Shaping a minibinder against a DUF1819 family protein

A surface rich in lysine and arginine poses a chemical problem: its charges attract acidic partners, but water competes for every one, so a binder must repay the cost of burying them. The target here, a DUF1819 family protein from Synergistaceae (possibly a single domain), presents such a surface, with a few aromatic side chains among the charges. All structures and binding outcomes here are computed predictions, not measurements.

Target sequence: MPKTDYSARMVSKPFWFIEFKKVMMLLDKSVNYDEIKRISLEENLFGVPKIYRAKEIYNTVSRRAKSLDRRTINLFCSTDLSSSKALALLAVMKTDRLFFEFMYEVYREKIILGDEILDESDINIYMKNKQSQSDKVASWEDCTIKKLVNSYFNFLSDSGFILREGKVNKITPPILANEVEQHLLGLGMKNYLQAITGAR

The starting binder, a helical protein of 82 residues, is the first lead: QEVEIDDDTFFDMLDELADLIQSLAKKNPKARKNIIALHASLLGEPEEDFEGFFETEDVSHDLDVFSEEEVQRIYQLVKKYQ

Computed backbone of the complex, before any changes:
């Protein structure tokens, strides 16, 4: 069981839901990763002007997709939009430990306590706590931390987990389709489901 | 036939290399210039496209577009300055 260390990669890696969906749809049709990579780079699947940008997107969204089992990929492609976005964010949590821990320790806690607002200070306090726990996170400059905080809001907004209204970020946890929720429970992914739904 | 480093291990290695590069580039302008030149060369792009490369502090995302062989070349360049 290898564990990823904490990463600041999210500062430059967007949620990329549309791009992720394109890869997932091909996987659902049993196209293998080598062919999806070829399509990404040679046929410009993602519609970007530079090949290395297509490679960046492919590497990121394929890594997220590889974190998911076959049944989850099929469910993603057949379920409603809200559930599909939640599954995409699940894949992010499975591939980014710092973001998963934020969802479990902060986002989930807000839901449990009935707090409707996610403030920048909530994420800043979280980052300071992680800096005290990890030499790697402590080594990051303040501008990196600021960019991570902004990235967290962007991921949550793009996935529908918050609603931005001016400077206020309202917490809007998704309601998962029953089949999706039951599948995740059957896989033993309880802490990820708790992070998404706010369940104890 | 199975000796492929898994994605998680590879990305952890890239993050560590990115931290080394960031630290080195701030302390050593010659190293910074050579790392930018190698990065641009590997991508087939002009060096001008990477102006401000280290000012963004996002070096790790730029490394994940490289193969393991290309990452090794970047690593060897970094070692020359340590």
């Amino acid at each position: 069981m290898p564990k990823t260390d904490y990463s600041a990669r999210m500062v430059s890696k967007p949620f990329w839901f549309i791009e992720f969906k394109k890869v997932m749809m091909l996987l659902d049709k049993s196209v293998n990763y080598d062919e999806i990579k070829r399509i990404s780079l040679e046929e410009n699947l993602f519609g970007v002007p530079k090949i290395y940008r297509a490679k960046e997107i492919y590497n990121t969204v394929s890594r997220r997709a590889k974190s998911l089992d076959r049944r989850t990929i099929n469910l993603f492609c057949s379920t409603d939009l809200s559930s599909s976005k939640a599954l995409a964010l699940l894949a992010v949590m499975k591939t980014d430990r710092l973001f998963f821990e934020f969802m479990y320790e902060v986002y989930r806690e807000k839901i449990i306590l009935g707090d409707e607002i996610l403030d920048e200070s909530d994420i800043n306090i979280y980052m300071k706590n992680k800096q005290s726990q990890s030499d790697k996170v402590a080594s990051w400059e303040d501008c990196t931390i600021k960019k991570l905080v902004n990235s967290y809001f962007n991921f949550l907004s793009d996935s529908g987990f918050i609603l931005r209204e001016g400077k206020v970020n309202k917490i809007t946890p998704p309601i998962l389709a029953n089949e999706v929720e039951q599948h995740l429970l059957g896989l033993g992914m309880k802490n990820y489901l708790q992070a998404i739904t706010g369940a104890r | 036939q199975e000796v492929e480093i898994d994605d998680d291990t590879f990305f952890d290695m890239l993050d560590e290399l990115a931290d080394l590069i960031q630290s080195l580039a701030k302390k050593n302008p010659k190293a910074r210039k050579n790392i930018i030149a190698l990065h641009a060369s590997l991508l087939g792009e002009p060096e001008e496209d990477f102006e401000g490369f280290f000012e963004t502090e996002d070096v790790s995302h730029d490394l994940d577009v490289f193969s393991e062989e290309e990452v090794q070349r970047i690593y060897q360049l970094v070692k020359k300055y340590q």

Trial 1 makes Asp15→Gln/Asp64→Leu. In the binder's first helix, Asp15 forms salt bridges with target Arg9 and Lys136 and a hydrogen bond with Ser7. Asp64, in a loop, pairs with target Lys13 and makes a backbone hydrogen bond to Asn59. Taken together, the substitutions appear to disfavor predicted binding. The variant has no reliable placement on the target. Losing two carboxylates that face positive charges is a plausible cause, though their effects cannot be separated.

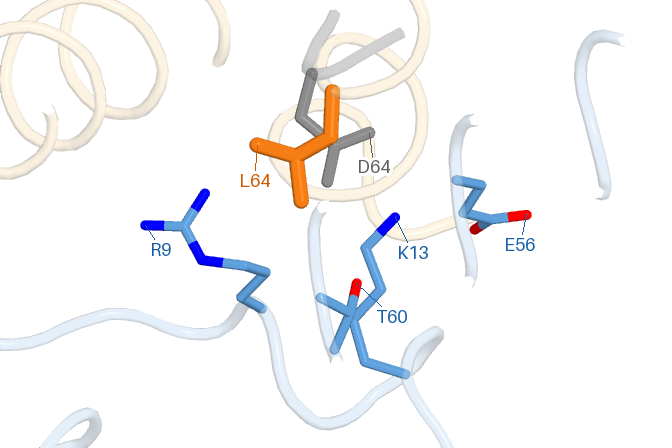
Asp64→Leu, laid onto the earlier pose near target Arg9, Lys13, Glu56 and Thr60, with the old side chain gray, the new one orange and target residues blue. These views use one predicted model apiece and draw its polar contacts as dashes; the text goes by what most predictions agree on, which may be fewer bonds.

Trial 2 makes Asp15→Glu/Glu57→Arg/Ser67→Leu/Glu70→Asn. Besides Asp15, only the binder's loop residue Glu57 has steady contacts, lying against target Cys143 and near the like charge of Glu141. The modelled interface is plausibly less stable, with no dependable pose. Glutamate keeps the charge at position 15 but may reach too far; the other substitutions could equally be responsible.

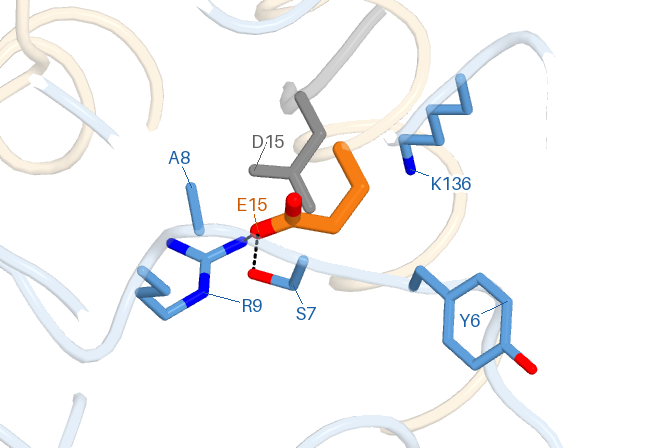
Asp15→Glu beside target Ser7, Arg9 and Lys136.

Trial 3 makes Asp8→Ile/Lys26→Glu, both in the first helix. Asp8 rests on target Thr4 and pairs with Arg63, while Lys26 pairs with target Glu141. The predicted effect on the binder's hold: looser. No clear binding mode emerges. Isoleucine cannot form a salt bridge, and glutamate at position 26 could repel the former partner.

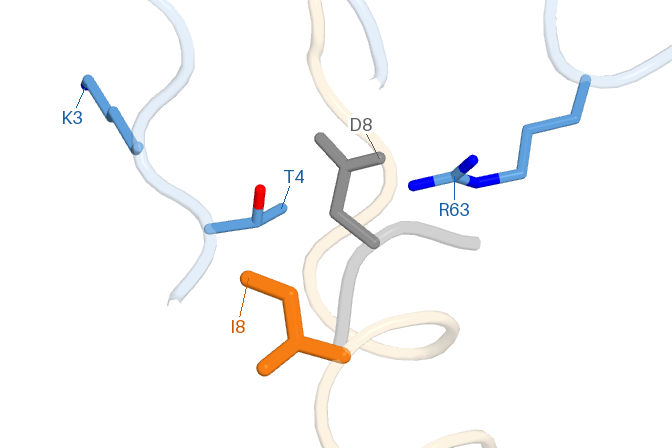
Asp8→Ile near target Lys3, Thr4 and Arg63.

Trial 4 makes Asp6→Glu/Asp19→Lys. Asp6 lies in a loop without steady target contact, and Asp19, in the first helix, only grazes target Lys136. The variant's predicted grip loosens, and its placement is uncertain. Lysine facing lysine might repel, but such sparse contacts explain little.

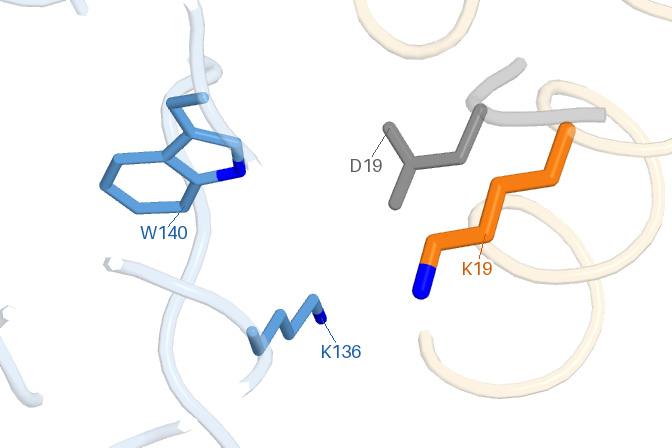
Asp19→Lys near target Lys136 and Trp140.

Trial 5 makes Phe11→Trp/Lys26→His. Phe11, in the first helix, lies against target Arg9 and Arg63, and Lys26 has its salt bridge to target Glu141. This pair appears to favor predicted binding and becomes the current lead. Trp11 retains both arginine contacts and adds target Asn59, while His26 has no steady partner. Elsewhere, binder Asp19 gains a hydrogen bond to target Trp140, binder Asp62 gains salt bridges to target Lys13 and Arg53, and binder Asp49 loses its pairing with target Lys50. The broader ring may cover the arginines better, although neither substitution is tested alone.

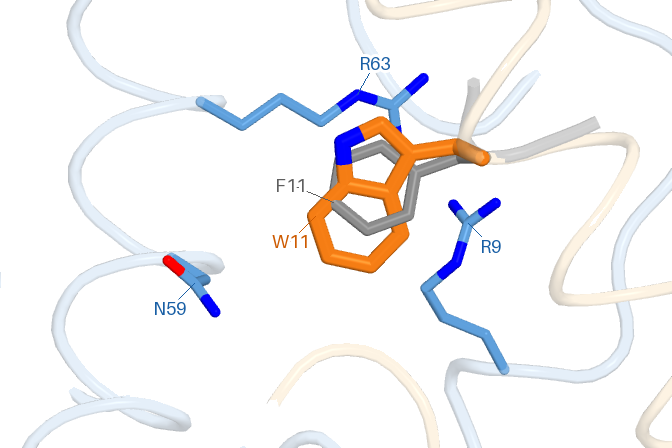
Phe11→Trp among target Arg9, Asn59 and Arg63.

Trial 6 makes Trp11→Gln, replacing the ring that lies on target Arg9, Asn59 and Arg63. The interface is predicted to be far less stable, and no trustworthy pose remains. In this lead, the ring probably supplies packing that a smaller, polar side chain cannot replace unaided.

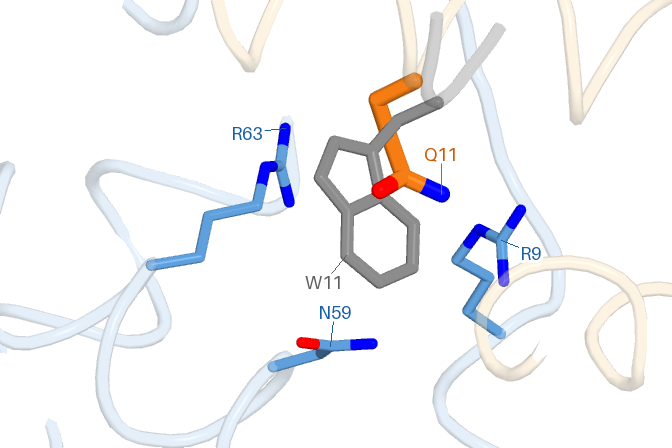
Trp11→Gln beside target Arg9, Asn59 and Arg63.

Trial 7 makes Leu43→Ala/Phe50→Met/Glu57→Asp/Val65→Leu. Leu43, in the second helix, sits against target Tyr52, which Phe50 in the third helix just brushes. Glu57 grazes target Lys147, and the loop residue Val65 contacts target Glu56 and bonds through its backbone to Lys55. The expected hold is much looser, with no settled pose. Thinner packing around the tyrosine is one possible cause among several.

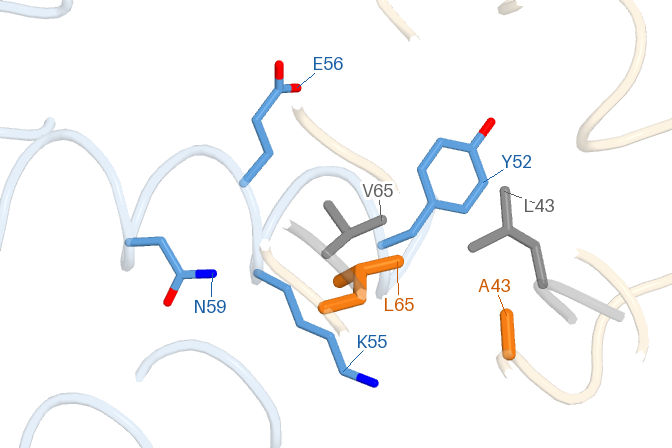
Val65→Leu and Leu43→Ala with target Tyr52, Lys55, Glu56 and Asn59.

Trial 8 makes Asp15→Lys/Glu45→Ser/Glu57→Asp/Ser67→Gln. Asp15 now engages target Ser7 and Arg9, while Glu45, in a loop, pairs with target Lys50 and lies against Tyr52. Glu57 is marginal, and Ser67 has no steady contact. The modelled grip loosens sharply, leaving no credible placement. Two salt bridges are forfeited and a positive charge is set beside an arginine, which may account for the drop.

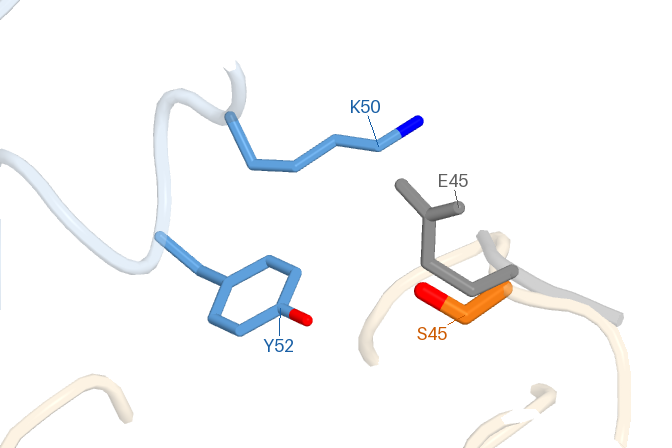
Glu45→Ser, laid onto the earlier pose beside target Lys50 and Tyr52.

Trial 9 makes Trp11→Tyr/Asp12→Ser/His61→Phe/Val78→Leu. Trp11 covers its arginine patch, neighboring Asp12 touches target Thr4, and the loop residue His61 contacts target Ala8, Arg9 and Val11. Val78, in the fourth helix, has no steady target partner. The combination appears to disfavor predicted binding strongly, and the pose is unresolved. Keeping a ring at position 11 is evidently no guarantee, but the contacts do not identify the cause.

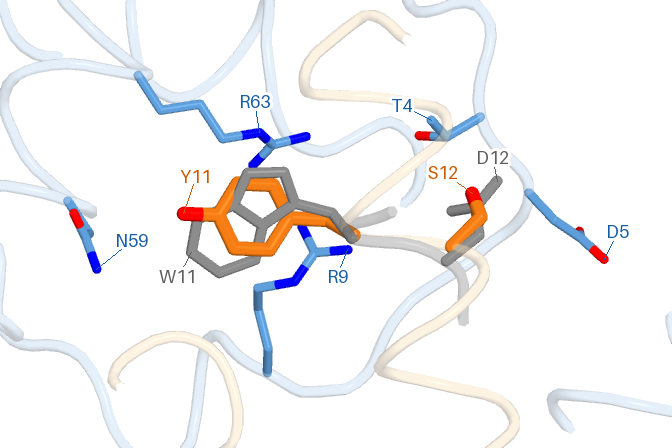
Trp11→Tyr and Asp12→Ser near target Thr4, Arg9, Asn59 and Arg63.

Trial 10 makes Asp8→Glu/Asp15→Phe/Asp19→His/Glu57→Trp. The three aspartates engage target Arg63, Arg9 and Trp140 respectively, and Glu57 lies at the edge of target Lys147. The computed interface is plausibly much less stable, with no convincing pose. Trading three acidic side chains for rings likely weakens attraction to this basic surface and may crowd it.

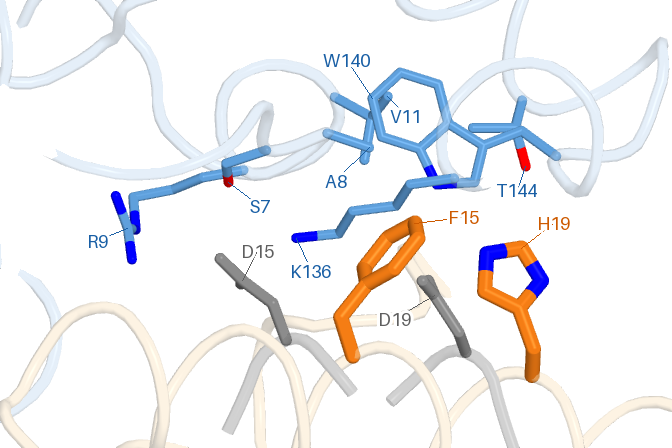
Asp15→Phe and Asp19→His near target Ser7, Arg9, Lys136 and Trp140.

Trial 11 makes Asp19→Arg/Val65→Ala. Asp19 hydrogen-bonds to target Trp140, and Val65 meets target Lys55 and Glu56. The predicted hold: far looser. The binder finds no definite position. Arginine may be repelled by nearby target Lys136, while alanine can keep a backbone hydrogen bond but offers less packing surface.

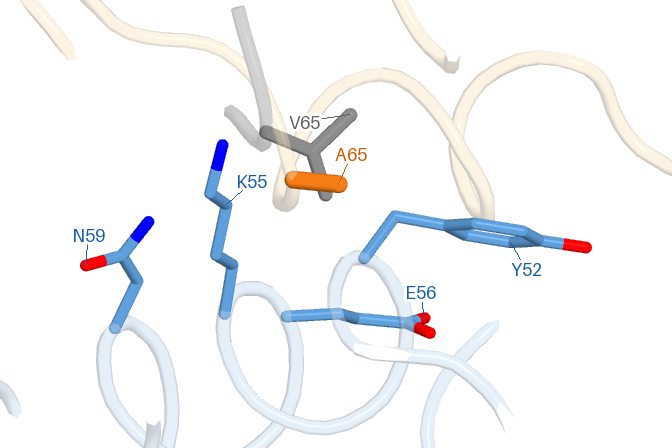
Val65→Ala near target Tyr52, Lys55, Glu56 and Asn59.

Trial 12 makes Asp64→Tyr. The aspartate pairs with target Lys13 and makes both backbone and side-chain hydrogen bonds with Asn59. The predicted grip loosens greatly, and no reliable pose is found. This single substitution suggests that the position needs a compact, charged side chain, consistent with the leucine variant in trial 1.

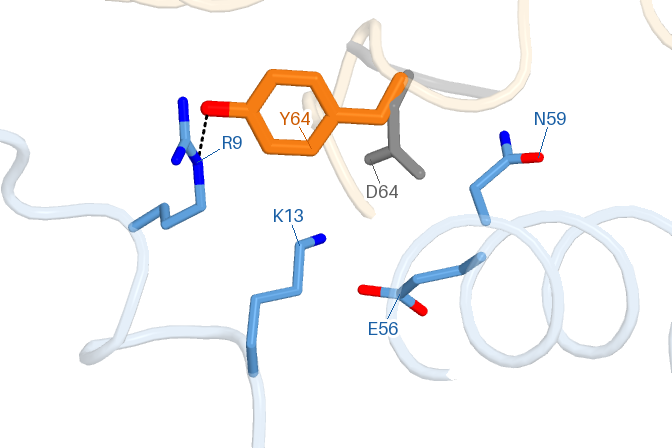
Asp64→Tyr among target Arg9, Lys13, Glu56 and Asn59.

Trial 13 makes Asp12→Lys, at a residue whose only steady contact is target Thr4. Taken on its own, it appears strongly unfavorable to predicted binding, leaving the placement in doubt. That modest contact hardly explains the result; the cost may come from making the binder less negative opposite a positive surface.

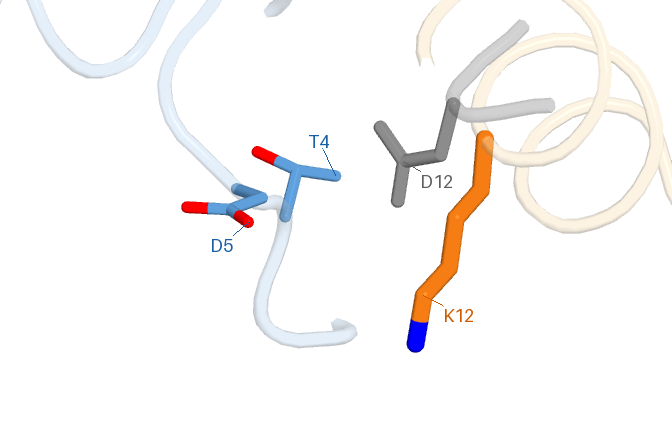
Asp12→Lys beside target Thr4 and Asp5.

Trial 14 makes Glu45→Lys. The glutamate lies against target Lys50 and Tyr52, forming a salt bridge with the lysine. The modelled interface is far less stable and lacks a dependable pose. Attraction presumably becomes repulsion, and the serine variant in trial 8 also fits a need for negative charge here.

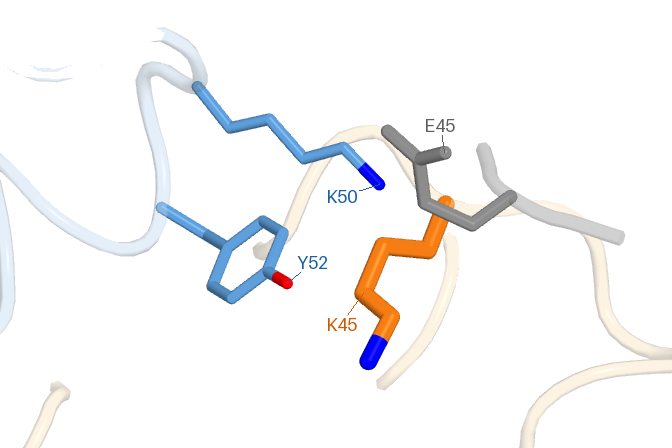
Glu45→Lys beside target Lys50 and Tyr52.

Trial 15 makes Gln22→Met, at a first-helix position with no steady target contact. The expected hold is tighter, and this variant becomes the current lead. Met22 lightly touches target Glu141, Cys143 and Thr144, and binder His26 now rests against that glutamate. A flexible, nonpolar side chain may extend the interface edge without sacrificing any charge pair.

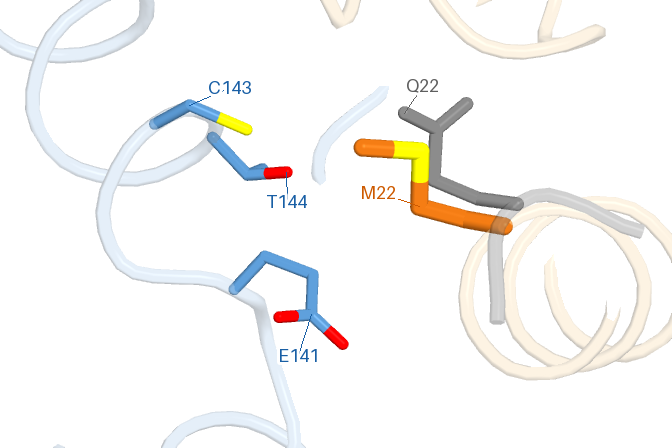
Gln22→Met near target Glu141, Cys143 and Thr144.

Trial 16 makes Trp11→Gln/Ala18→Phe/Asp19→Pro/Phe53→Met. Trp11 lies on target Arg9, Asn59 and Arg63, and Asp19 bonds to target Trp140. Ala18 in the first helix and Phe53 in the third have no steady target contacts. The predicted grip tightens greatly, making this the current lead, and the pose shifts. Phe18 nestles against target Ala8, Arg9, Val11 and Ser12, while Pro19 meets target Trp140. Gln11 hydrogen-bonds to target Arg9 and touches Arg63; Met53 stays clear of the target. Binder Asp7 takes over the salt bridge to target Arg63 from Asp8, which also leaves Thr4. Binder Leu14 and Asp15 gain packing on target Arg9 and Ser7 respectively, and His26 leaves target Glu141.

The same Trp11→Gln is strongly unfavorable alone in trial 6, so its effect seems to depend on context. Phe18 may supply the packing that the tryptophan once provided, but no variant isolates its contribution.

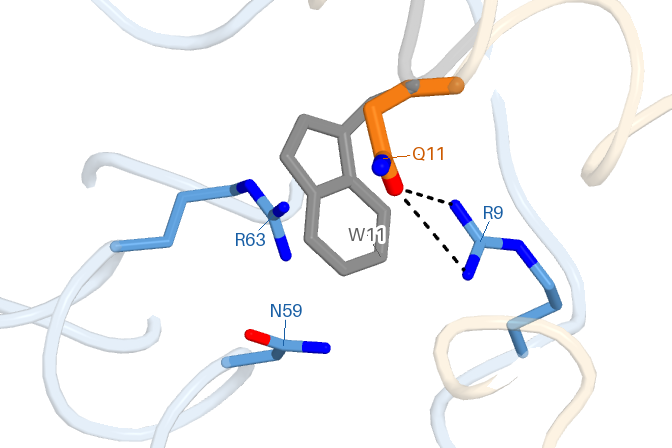
Trp11→Gln with target Arg9, Asn59 and Arg63.

This last lead is the best design overall, with a confidently modelled interface and far better predicted binding than the start. Relative to that start, it carries Phe11→Gln/Ala18→Phe/Asp19→Pro/Gln22→Met/Lys26→His/Phe53→Met.

Final sequence: QEVEIDDDTFQDMLDELFPLIMSLAHKNPKARKNIIALHASLLGEPEEDFEGMFETEDVSHDLDVFSEEEVQRIYQLVKKYQ

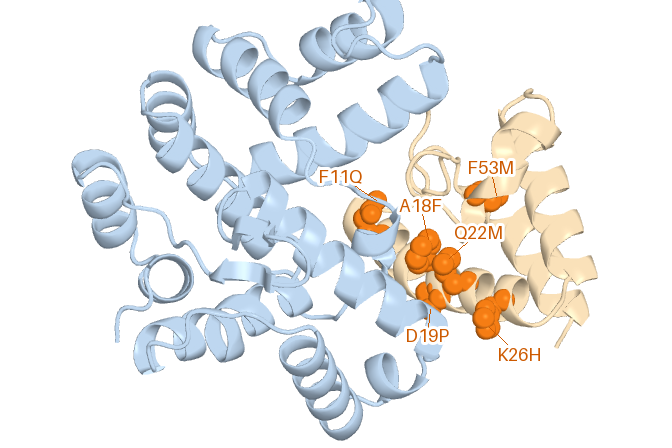
The whole final complex, with the target pale blue, the binder pale orange and side chains that differ from the start as orange spheres.

The predictions favor a binder that meets this target's positive charges with well-placed acids. The clearest cases are binder Asp64, facing target Lys13 and Arg63, and Glu45, facing target Lys50. Asp12 seems worth keeping, as does Asp15 against target Ser7 and Arg9, although position 15 is only ever changed alongside others. In the final model, binder Asp7, Glu16 and Asp62 add salt bridges to target Arg63, Lys136 and Lys13, and binder Lys27 answers the acidic Glu141.

Between the charges, the predictions favor nonpolar packing: an aromatic ring near target Arg9, from binder position 11 or 18; Pro19 on target Trp140; Met22 by target Lys147; Leu43 and Phe50 on target Tyr52; and Val65 against target Lys55 and Glu56. They argue against lysine at binder positions 12 and 45, a bulky neutral residue at 64, and removing the ring at 11 without packing to replace it. On weaker evidence from combined substitutions, positive charge at 15 or 19 is also best avoided.